# Side-chain substitutions in a nanobody designed against GreA

The target is transcription elongation factor GreA from Propionibacteriaceae.

Target sequence: MVEQETVWLTRDAFEKLSNELDHLKTHGRPEVAAKIAAAREEGDLSENGGYHAARDEQGQMEGRIAQLEQMLRTAQVGDAPADPNEVCVGTLVTIAYFDDEDDTETFLLGSREMLALDEEIETHVFSPQSPLGGAVLGAAKGDKVSYKAPNGRNIEVTILDVAPFEG

Starting nanobody, numbered sequentially along the chain: QVQLVESGGGLVQPGGSLRLSCVDSRSIPKILFANWYRQAPGKERELVAALFLRRETSYADSVKGRFTISRDNAKNTVYLQMRDLKPEDTAVYYCNLEAAGGIEAGPWGQGTQVTVSS

Folding the sequences together gives this model.
């Protein structure tokens, strides 16, 4: 059985997705319904390309609405920390493994759903529940933290930079 | 489908040497660990050697000084050089790769048999 993954969002991302959902319900649904009604007035629906296109649009929109409703109902929303250098959900974190500046990595702490707001991003994403994500959560620039790799080794990382993710 | 393929095993006399190879057909730029494990008949699979990033290595006490793990990034290949082999080194040897973030290793391959006997 596959467990459902928790979606971690910033307050801003939650609000943007909530606004999208509201827009689809209040403007999208009536608009596509009107397109379907107009297409039906043109006769035989089995051969009406406009009707089939409108029905496809409706299906895609209702799928998105259902996705947003489920996501927003169960999301974990992180508040911005008082310290702008503190790692939290919604930050881009740059680390160095064992203080080696040739072995660095930059990742988003949160969920990939945060990326879907604006663009396709190749940024690595780690959740606060992952070993690395949990270890860096709440740390500040300059801090050293550690986590355990699957092979049992202790992995030390230093926080080199913390920046807000602008989606 | 991406797969790890181990090779280089065989039959060798005590005191002999073998070099195992592990080829990953994937091009994974964020490999945190390259590991070698072994499993003798009737025993648990055990970690033998690990290469962390480019230079940090670790070894099980039973093989320190005799085994060396290394990586050739140009060939996308991980090696285990085994020297001064002993009968207790007889096992099937497996490699695996671990990505950053504490992500579980992928499925095990078939491994390569190393047999040390006269």
């Amino acid at each position: 059985m596959v467990e459902q993954e928790t979606v971690w969002l910033t307050r801003d991302a939650f609000e943007k997705l909530s606004n999208e959902l509201d827009h689809l319900k209040t403007h999208g649904r009536p608009e596509v319904a009107a397109k379907i009604a107009a297409a039906r007035e043109e006769g035989d629906l089995s051969e009406n390309g406009g009707y089939h296109a409108a029905r496809d649009e409706q299906g895609q929109m209702e799928g998105r609405i259902a996705q947003l409703e489920q996501m927003l109902r169960t999301a974990q929303v992180g508040d911005a920390p008082a310290d702008p250098n503190e790692v939290c959900v919604g930050t881009l974190v740059t680390i160095a493994y064992f203080d080696d500046e040739d072995d660095t990595e930059t990742f988003l702490l949160g969920s990939r759903e945060m990326l879907a707001l604006d663009e396709e991003i190749e940024t690595h994403v780690f959740s606060p529940q992952s070993p690395l994500g949990g270890a860096v959560l709440g740390a500040a620039k300059g801090d050293k933290v550690s986590y355990k790799a699957p092979n049992g080794r202790n992995i030390e990382v230093t926080i080199l930079d913390v920046a807000p993710f602008e989606g | 489908q991406v797969q790890l393929v181990e090779s280089g095993g065989g039959l060798v006399q005590p005191g002999g040497s073998l070099r195992l190879s592990c080829v990953d057909s994937r091009s994974i730029p964020k490999i945190l660990f390259a590991n070698w494990y072994r499993q003798a008949p009737g025993k648990e699979r055990e970690l033998v050697a690990a290469l962390f990033l480019r230079r940090e290595t670790s070894y099980a006490d039973s093989v320190k000084g005799r085994f060396t793990i290394s990586r050739d990034n140009a060939k996308n290949t991980v090696y285990l050089q085994m020297r001064d082999l002993k009968p207790e080194d007889t096992a099937v040897y497996y490699c695996n790769l671990e990505a950053a973030g504490g992500i579980e290793a992928g499925p095990w391959g078939q491994g390569t048999q190393v047999t040390v006997s006269s």

All structures and changes in binding described here are computational predictions, not measurements.

## 1. F33S/E98L/A100H/G101L

The F33S/E98L/A100H/G101L variant shows reduced predicted binding relative to the starting design, which serves as the initial baseline. It removes an aromatic ring from CDR1, while CDR3 loses a negative charge and gains bulk at two small residues. Neither design can be placed reliably on GreA, so contacts cannot explain the decline, and the substitutions are discarded.

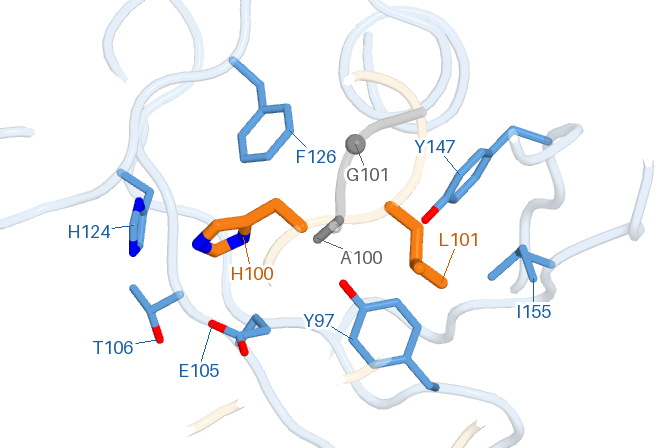
G101L and A100H are shown with target Tyr97, His124, Phe126 and Tyr147, with old side chains in gray, new ones in orange and target residues in blue. These views use one predicted model apiece and draw its polar contacts as dashes; only those that persist from model to model count as bonds in the text.

## 2. R55N

According to the model, R55N probably does little to alter affinity for the target. A long, positively charged CDR2 side chain becomes a short, neutral amide, but the binding orientation remains uncertain and no contacts can be compared. The starting design stays as the baseline.

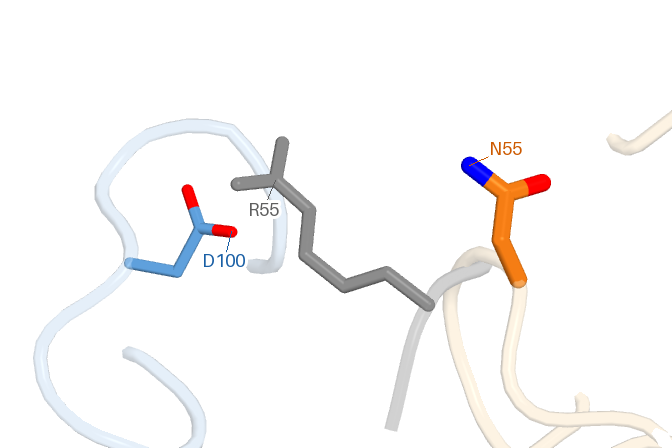
R55N is shown with target Asp100.

## 3. S58N

When the binder carries S58N, its predicted affinity rises sharply, and the nanobody now takes up a credible position on GreA. Yet Asn58, in CDR2, makes no consistent contact with the target. The amide may influence the conformation of its loop, although the contacts do not establish a cause. This variant becomes the baseline.

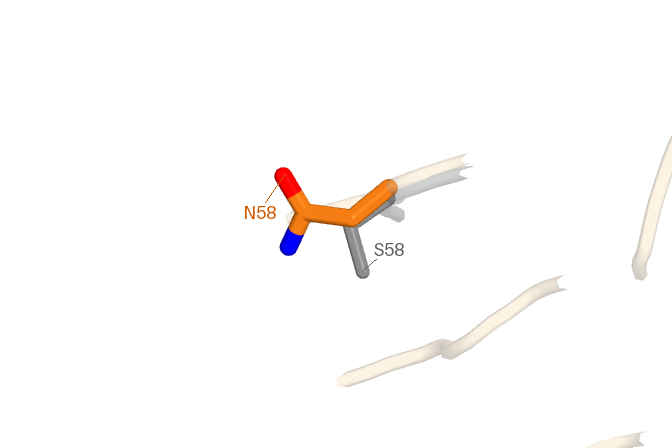
S58N is shown with the old binder laid onto the new pose and no target residue near enough to draw.

## 4. G101L

The computed effect of G101L on binding is unfavorable. In the baseline, CDR3 Gly101 lightly brushes target Phe126, Ser130, Pro131, Leu132 and Tyr147. Leucine packs against Phe126 alone, and binder Arg54 stops packing against target Asp103. Although the surroundings are largely hydrophobic, they may leave too little room for leucine unless the binder shifts. Gly101 is retained.

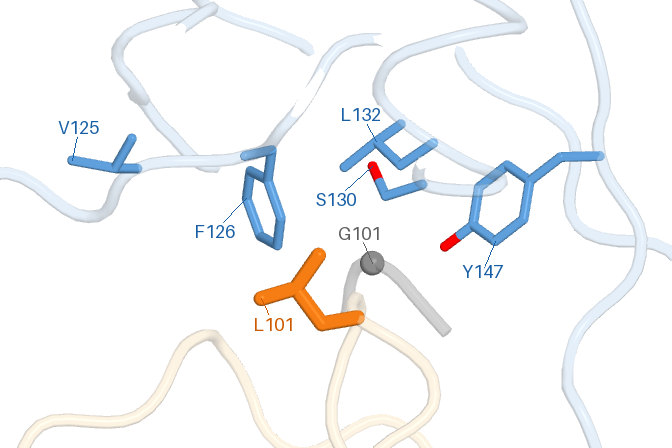
G101L is shown with target Val125, Phe126, Ser130, Leu132 and Tyr147.

## 5. F33K

In the F33K variant, the binder's modelled hold on the target is much weaker. Phe33 of CDR1 rests against target Ala149, Asn151, Arg153 and Ile155, whereas lysine keeps only a marginal contact with Asn151. A flexible, charged chain probably cannot replace the ring's broad nonpolar face, and target Arg153 may also repel it. The baseline keeps Phe33.

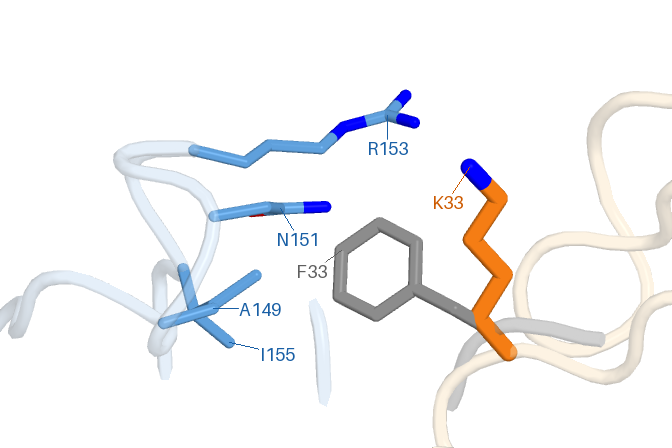
F33K is shown with target Ala149, Asn151, Arg153 and Ile155.

## 6. P29R/L32Y/F33L/G102V

The P29R/L32Y/F33L/G102V variant shows greatly reduced predicted binding. In the baseline's CDR1, Pro29 packs against target His124 and Phe126, Leu32 against target Tyr97 and Ile155, and Phe33 against the patch around target Arg153. Gly102 of CDR3 just reaches target Pro150. The variant has no dependable placement, plausibly because so much CDR1 packing changes at once. No single substitution can be blamed, and none is kept.

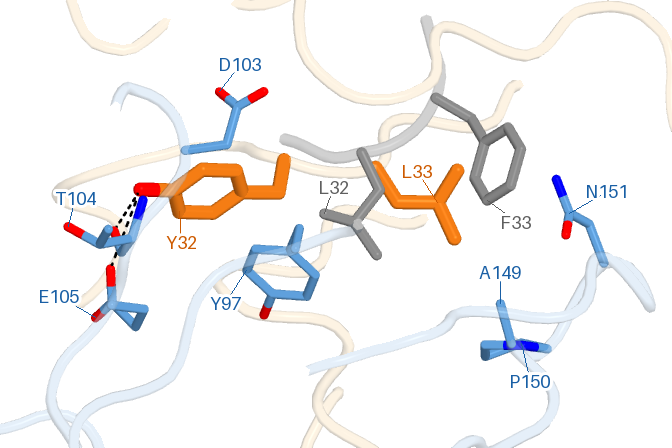
L32Y and F33L are shown with target residues including Tyr97, Glu105, Ala149 and Asn151.

## 7. P29D/L53A/E56D/G101F

The model indicates that P29D/L53A/E56D/G101F probably lowers affinity substantially. Besides replacing Pro29 and putting a ring at the closely surrounded position 101, it shortens two CDR2 residues: Leu53, which packs against target Tyr97 and Phe98, and Glu56, which forms a salt bridge with target Arg153. The complex is no longer well defined. Lost packing, shorter reach and crowding could all contribute, and the baseline stands.

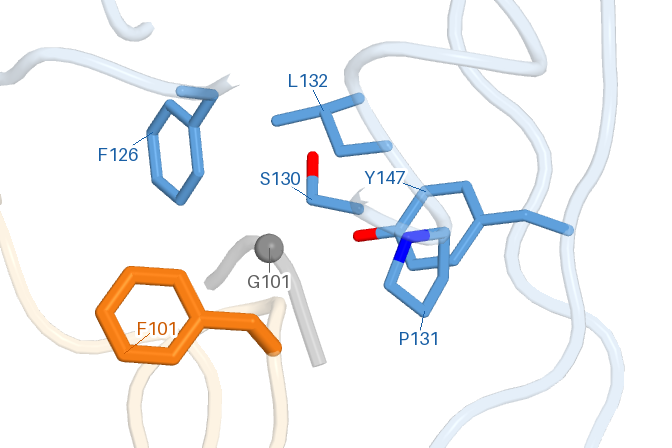
G101F is shown with target Phe126, Ser130, Pro131, Leu132 and Tyr147.

## 8. P29W

Should the binder carry P29W, its affinity is expected to fall. Proline lies against both target His124 and Phe126, but the larger tryptophan engages only His124. The neighboring binder residue, Lys30, gains packing against target Glu105 while losing its backbone hydrogen bond to it. This suggests that the bulky ring displaces CDR1, and the substitution is set aside.

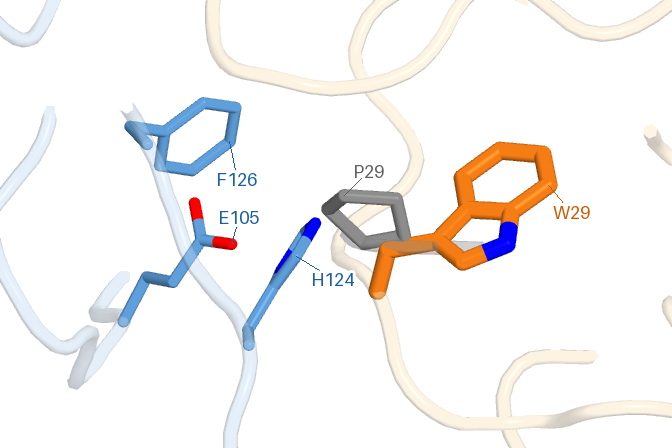
P29W is shown with target Glu105, His124 and Phe126.

## 9. K30T

The computed effect of K30T on binding is favorable. Lys30 in CDR1 packs against target Tyr97, Asp103 and Thr104 and forms a salt bridge with Asp103. Threonine gives up that bridge but preserves the Tyr97 packing and the backbone hydrogen bond to target Glu105. It also adds hydrogen bonds to Glu105 and to the backbone of Thr104. A short hydroxyl-bearing side chain seems to suit this target strand better than a long, charged one. K30T joins S58N in the baseline.

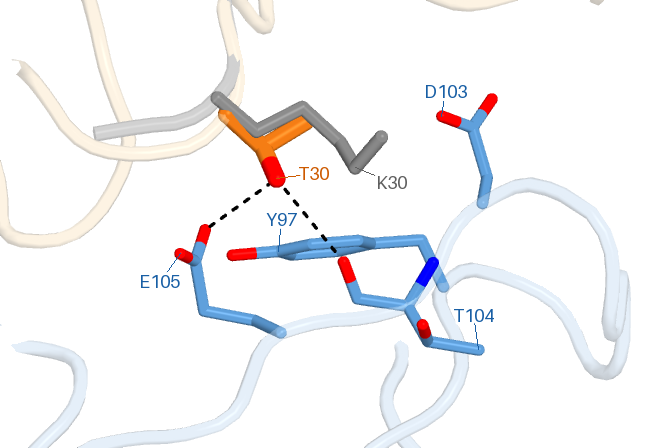
K30T is shown with target Tyr97, Asp103, Thr104 and Glu105.

## 10. L32D/F33H/L53I/G102V

In the L32D/F33H/L53I/G102V variant, the predicted hold on GreA is far weaker, and no reliable arrangement emerges. Binder Leu32 and Phe33 both cover target Ile155 in the baseline, so making them more polar is a plausible cost. That cannot be separated from reshaping Leu53 beside target Tyr97 and Phe98, or from enlarging Gly102 near target Pro150. The set is discarded.

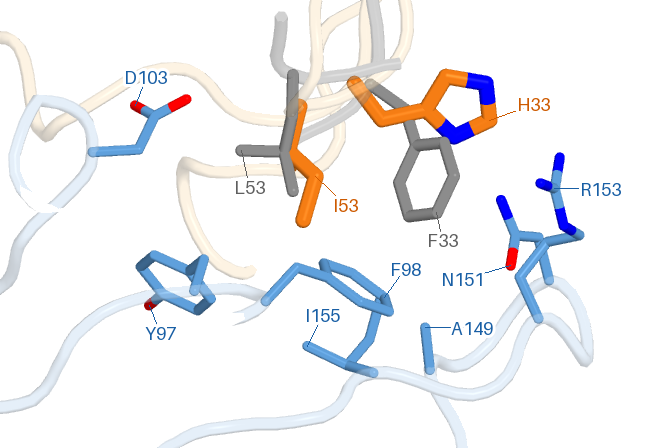
L53I and F33H are shown with target Tyr97, Phe98, Arg153 and Ile155, with the variant laid onto the earlier design's pose.

## 11. L53E

The L53E variant shows markedly reduced binding in the model. Glutamate keeps leucine's contact with target Phe98 and gains packing and a salt bridge with target Arg153, but leaves target Tyr97. Other contacts appear too, including a salt bridge from binder Arg55 to target Asp100. Meanwhile, CDR1 loses the hydrogen bonds linking Ile28 to target His124 and Thr30 to target Glu105. The new charge pairs apparently fail to repay the lost nonpolar packing and hydrogen bonding, and Leu53 stays.

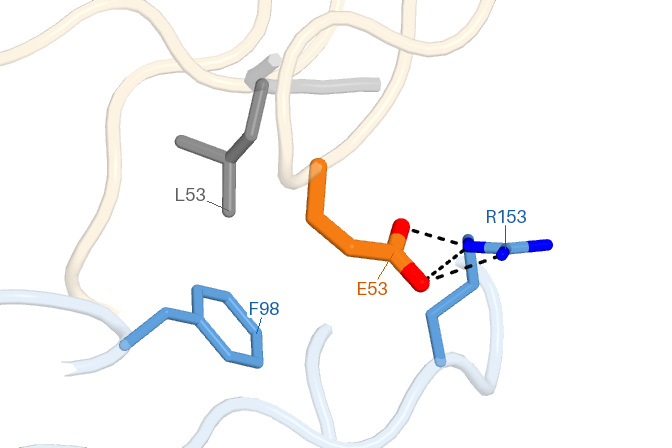
L53E is shown with target Phe98 and Arg153, with the old binder laid onto the new pose.

## 12. P29M

By the model's estimate, P29M probably lowers affinity for the target. Like tryptophan, methionine retains the contact with target His124 and loses the one with Phe126. Since both a rigid ring and a flexible chain fare worse than proline, added hydrophobic bulk appears ill suited to this CDR1 position. The baseline is unchanged.

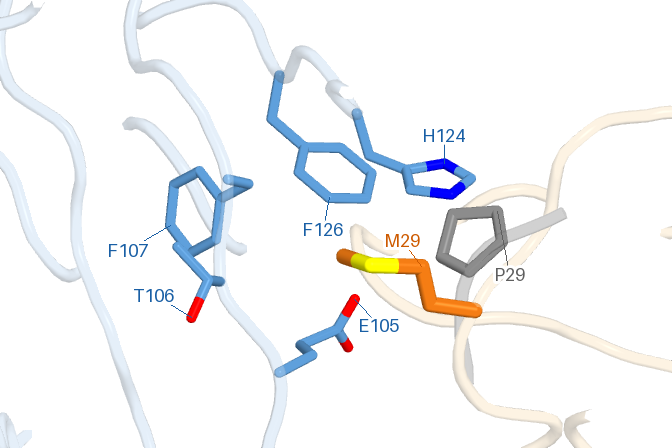
P29M is shown with target Glu105, Thr106, Phe107, His124 and Phe126.

## 13. F52Y

If the binder carries F52Y, its predicted affinity falls steeply. Phe52 in CDR2 nestles against target Phe98, Arg153 and Ile155, whereas the tyrosine variant cannot be positioned with confidence. The only difference is a hydroxyl group, which may lack either space or a hydrogen-bonding partner here. Even a conservative substitution can thus be costly, and Phe52 is retained.

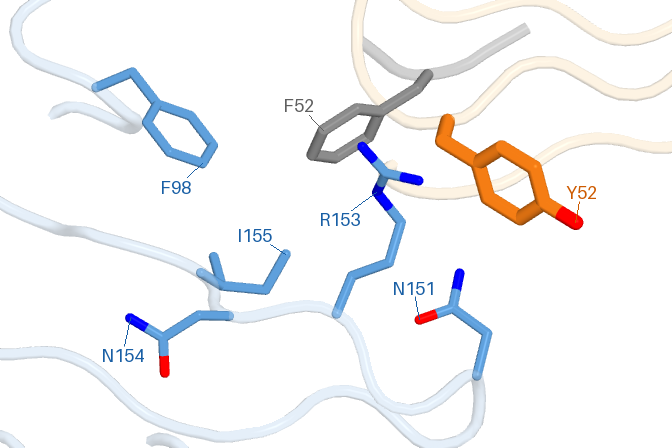
F52Y is shown with target Phe98, Asn151, Arg153, Asn154 and Ile155.

## 14. P29G/E98F/I103E/A105F

The combined effect of P29G/E98F/I103E/A105F is favorable for predicted binding. In CDR3, replacing Glu98 with phenylalanine extends its packing from target Pro150 to Ala149 as well. Binder Phe105 covers target Pro150 and Asn151, where alanine had no persistent contact. Binder Glu103 packs against target Pro131, replacing isoleucine's faint contact with target Phe126, and binder Ala100 now settles against Phe126.

In CDR1, Gly29 gives up proline's packing and only grazes target Glu105 and His124, while Ile28 loses its backbone hydrogen bond to His124. Broader CDR3 packing plausibly outweighs these losses, although no substitution can be credited individually. All four enter the baseline.

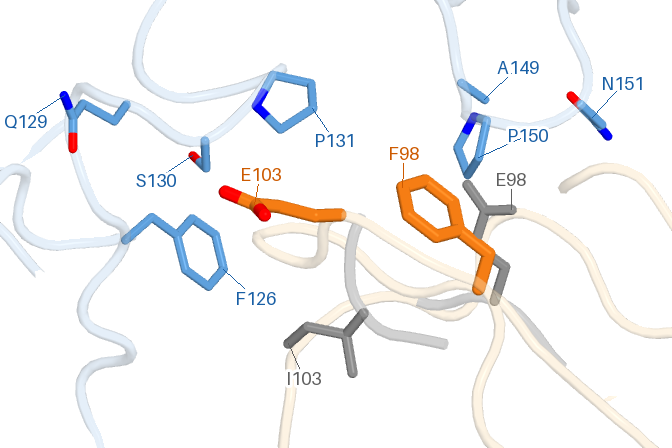
E98F and I103E are shown with target residues including Phe126, Pro131, Ala149 and Pro150.

## 15. I28T

In the I28T variant, the binder's computed hold on the target is essentially unchanged. Either residue at this CDR1 position only skims target His124 and Phe126, which may explain the tolerance. Elsewhere, binder Thr30 regains a hydrogen bond to the backbone of target Thr104 and binder Ala100 packs against target Glu105, while binder Phe98 loses target Ala149. The baseline keeps Ile28.

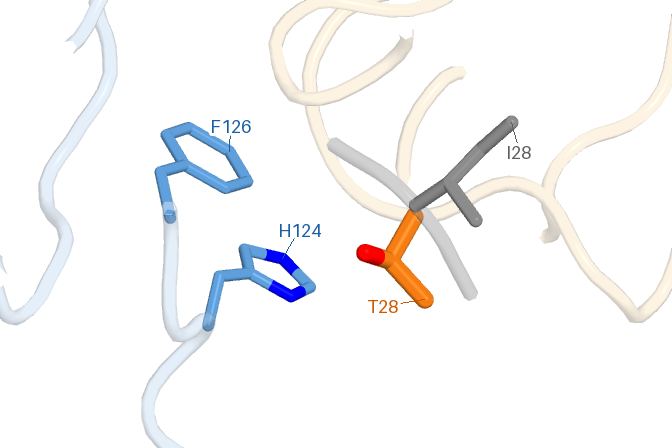
I28T is shown with target His124 and Phe126.

## 16. S27D/I28L/R55K/G102E

The S27D/I28L/R55K/G102E variant shows about the same predicted binding as the baseline. In CDR1, Asp27 packs against target His124 in place of serine's backbone hydrogen bond, and Leu28 keeps a faint contact with His124 but none with Phe126. Binder Lys55 lies against target Phe98 as arginine does, and binder Glu102, like glycine, scarcely reaches target Pro131. These modest differences fit a neutral result, though opposing effects could cancel. The set is not adopted.

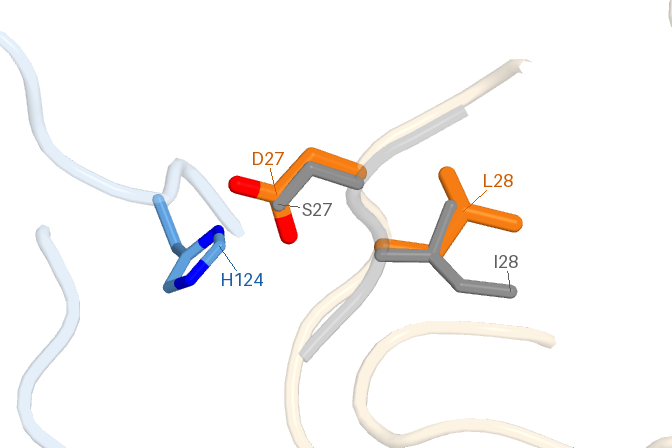
I28L and S27D are shown with target His124.

## 17. F98W

According to the model, F98W probably leaves affinity about where it is. In CDR3, tryptophan preserves phenylalanine's packing against target Ala149 and Pro150 and extends to Pro131 and Tyr147. Binder Ile28 and Leu32 gain packing against target His124 and Ile155, respectively, and Thr30 bonds to the backbone of target Thr104. The contacts do not explain why these additions bring no clear benefit. The binder keeps Phe98.

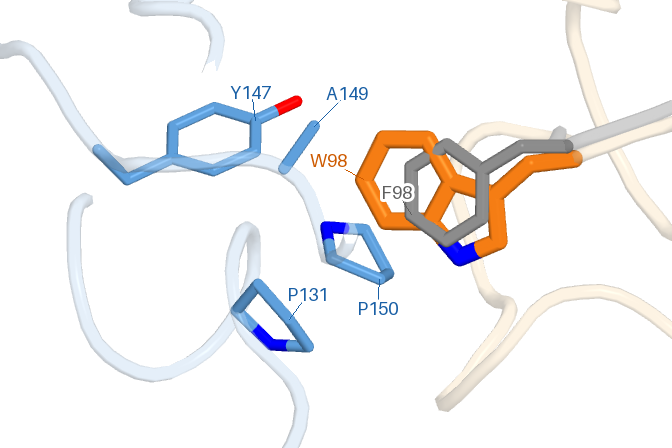
F98W is shown with target Pro131, Tyr147, Ala149 and Pro150.

## The resulting design and what the predictions favor

The best design carries P29G/K30T/S58N/E98F/I103E/A105F. It is predicted to bind far better than the starting nanobody, with moderate confidence in the modelled interface.

Final sequence: QVQLVESGGGLVQPGGSLRLSCVDSRSIGTILFANWYRQAPGKERELVAALFLRRETNYADSVKGRFTISRDNAKNTVYLQMRDLKPEDTAVYYCNLFAAGGEEFGPWGQGTQVTVSS

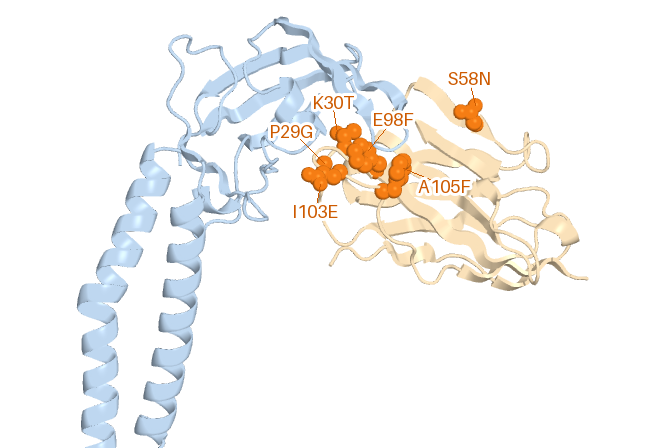
The final complex is shown with the target in pale blue, the binder in pale orange and side chains that differ from the start as orange spheres.

The predictions favor a nonpolar center in which binder Leu32, Phe33, Phe52 and Leu53 cover the surface around target Tyr97, Phe98, Arg153 and Ile155. Single substitutions support phenylalanine at positions 33 and 52 and leucine at 53. Beside this center, threonine is preferred to lysine at binder position 30, where it hydrogen-bonds to target Glu105. Asparagine at 58 is strongly favored over serine despite having no lasting target contact.

Complementary charges border this center: binder Arg54 pairs with target Asp100 and Asp102, Glu56 with target Arg153, and framework Arg71 with target Asp103, although none is tested alone. In CDR3, the favored arrangement places aromatic rings at 98 and 105 around target Pro150, Ala100 against target Phe126 and Glu103 against target Pro131, with support only as a group.

The predictions argue against large side chains at binder positions 29 and 101, lysine at 33, glutamate at 53 and an added hydroxyl at 52. Positions 28 and 55 appear more tolerant. Overall, they favor preserving the close nonpolar fit and the hydrogen bonds of Thr30 over adding bulk or salt bridges at their expense.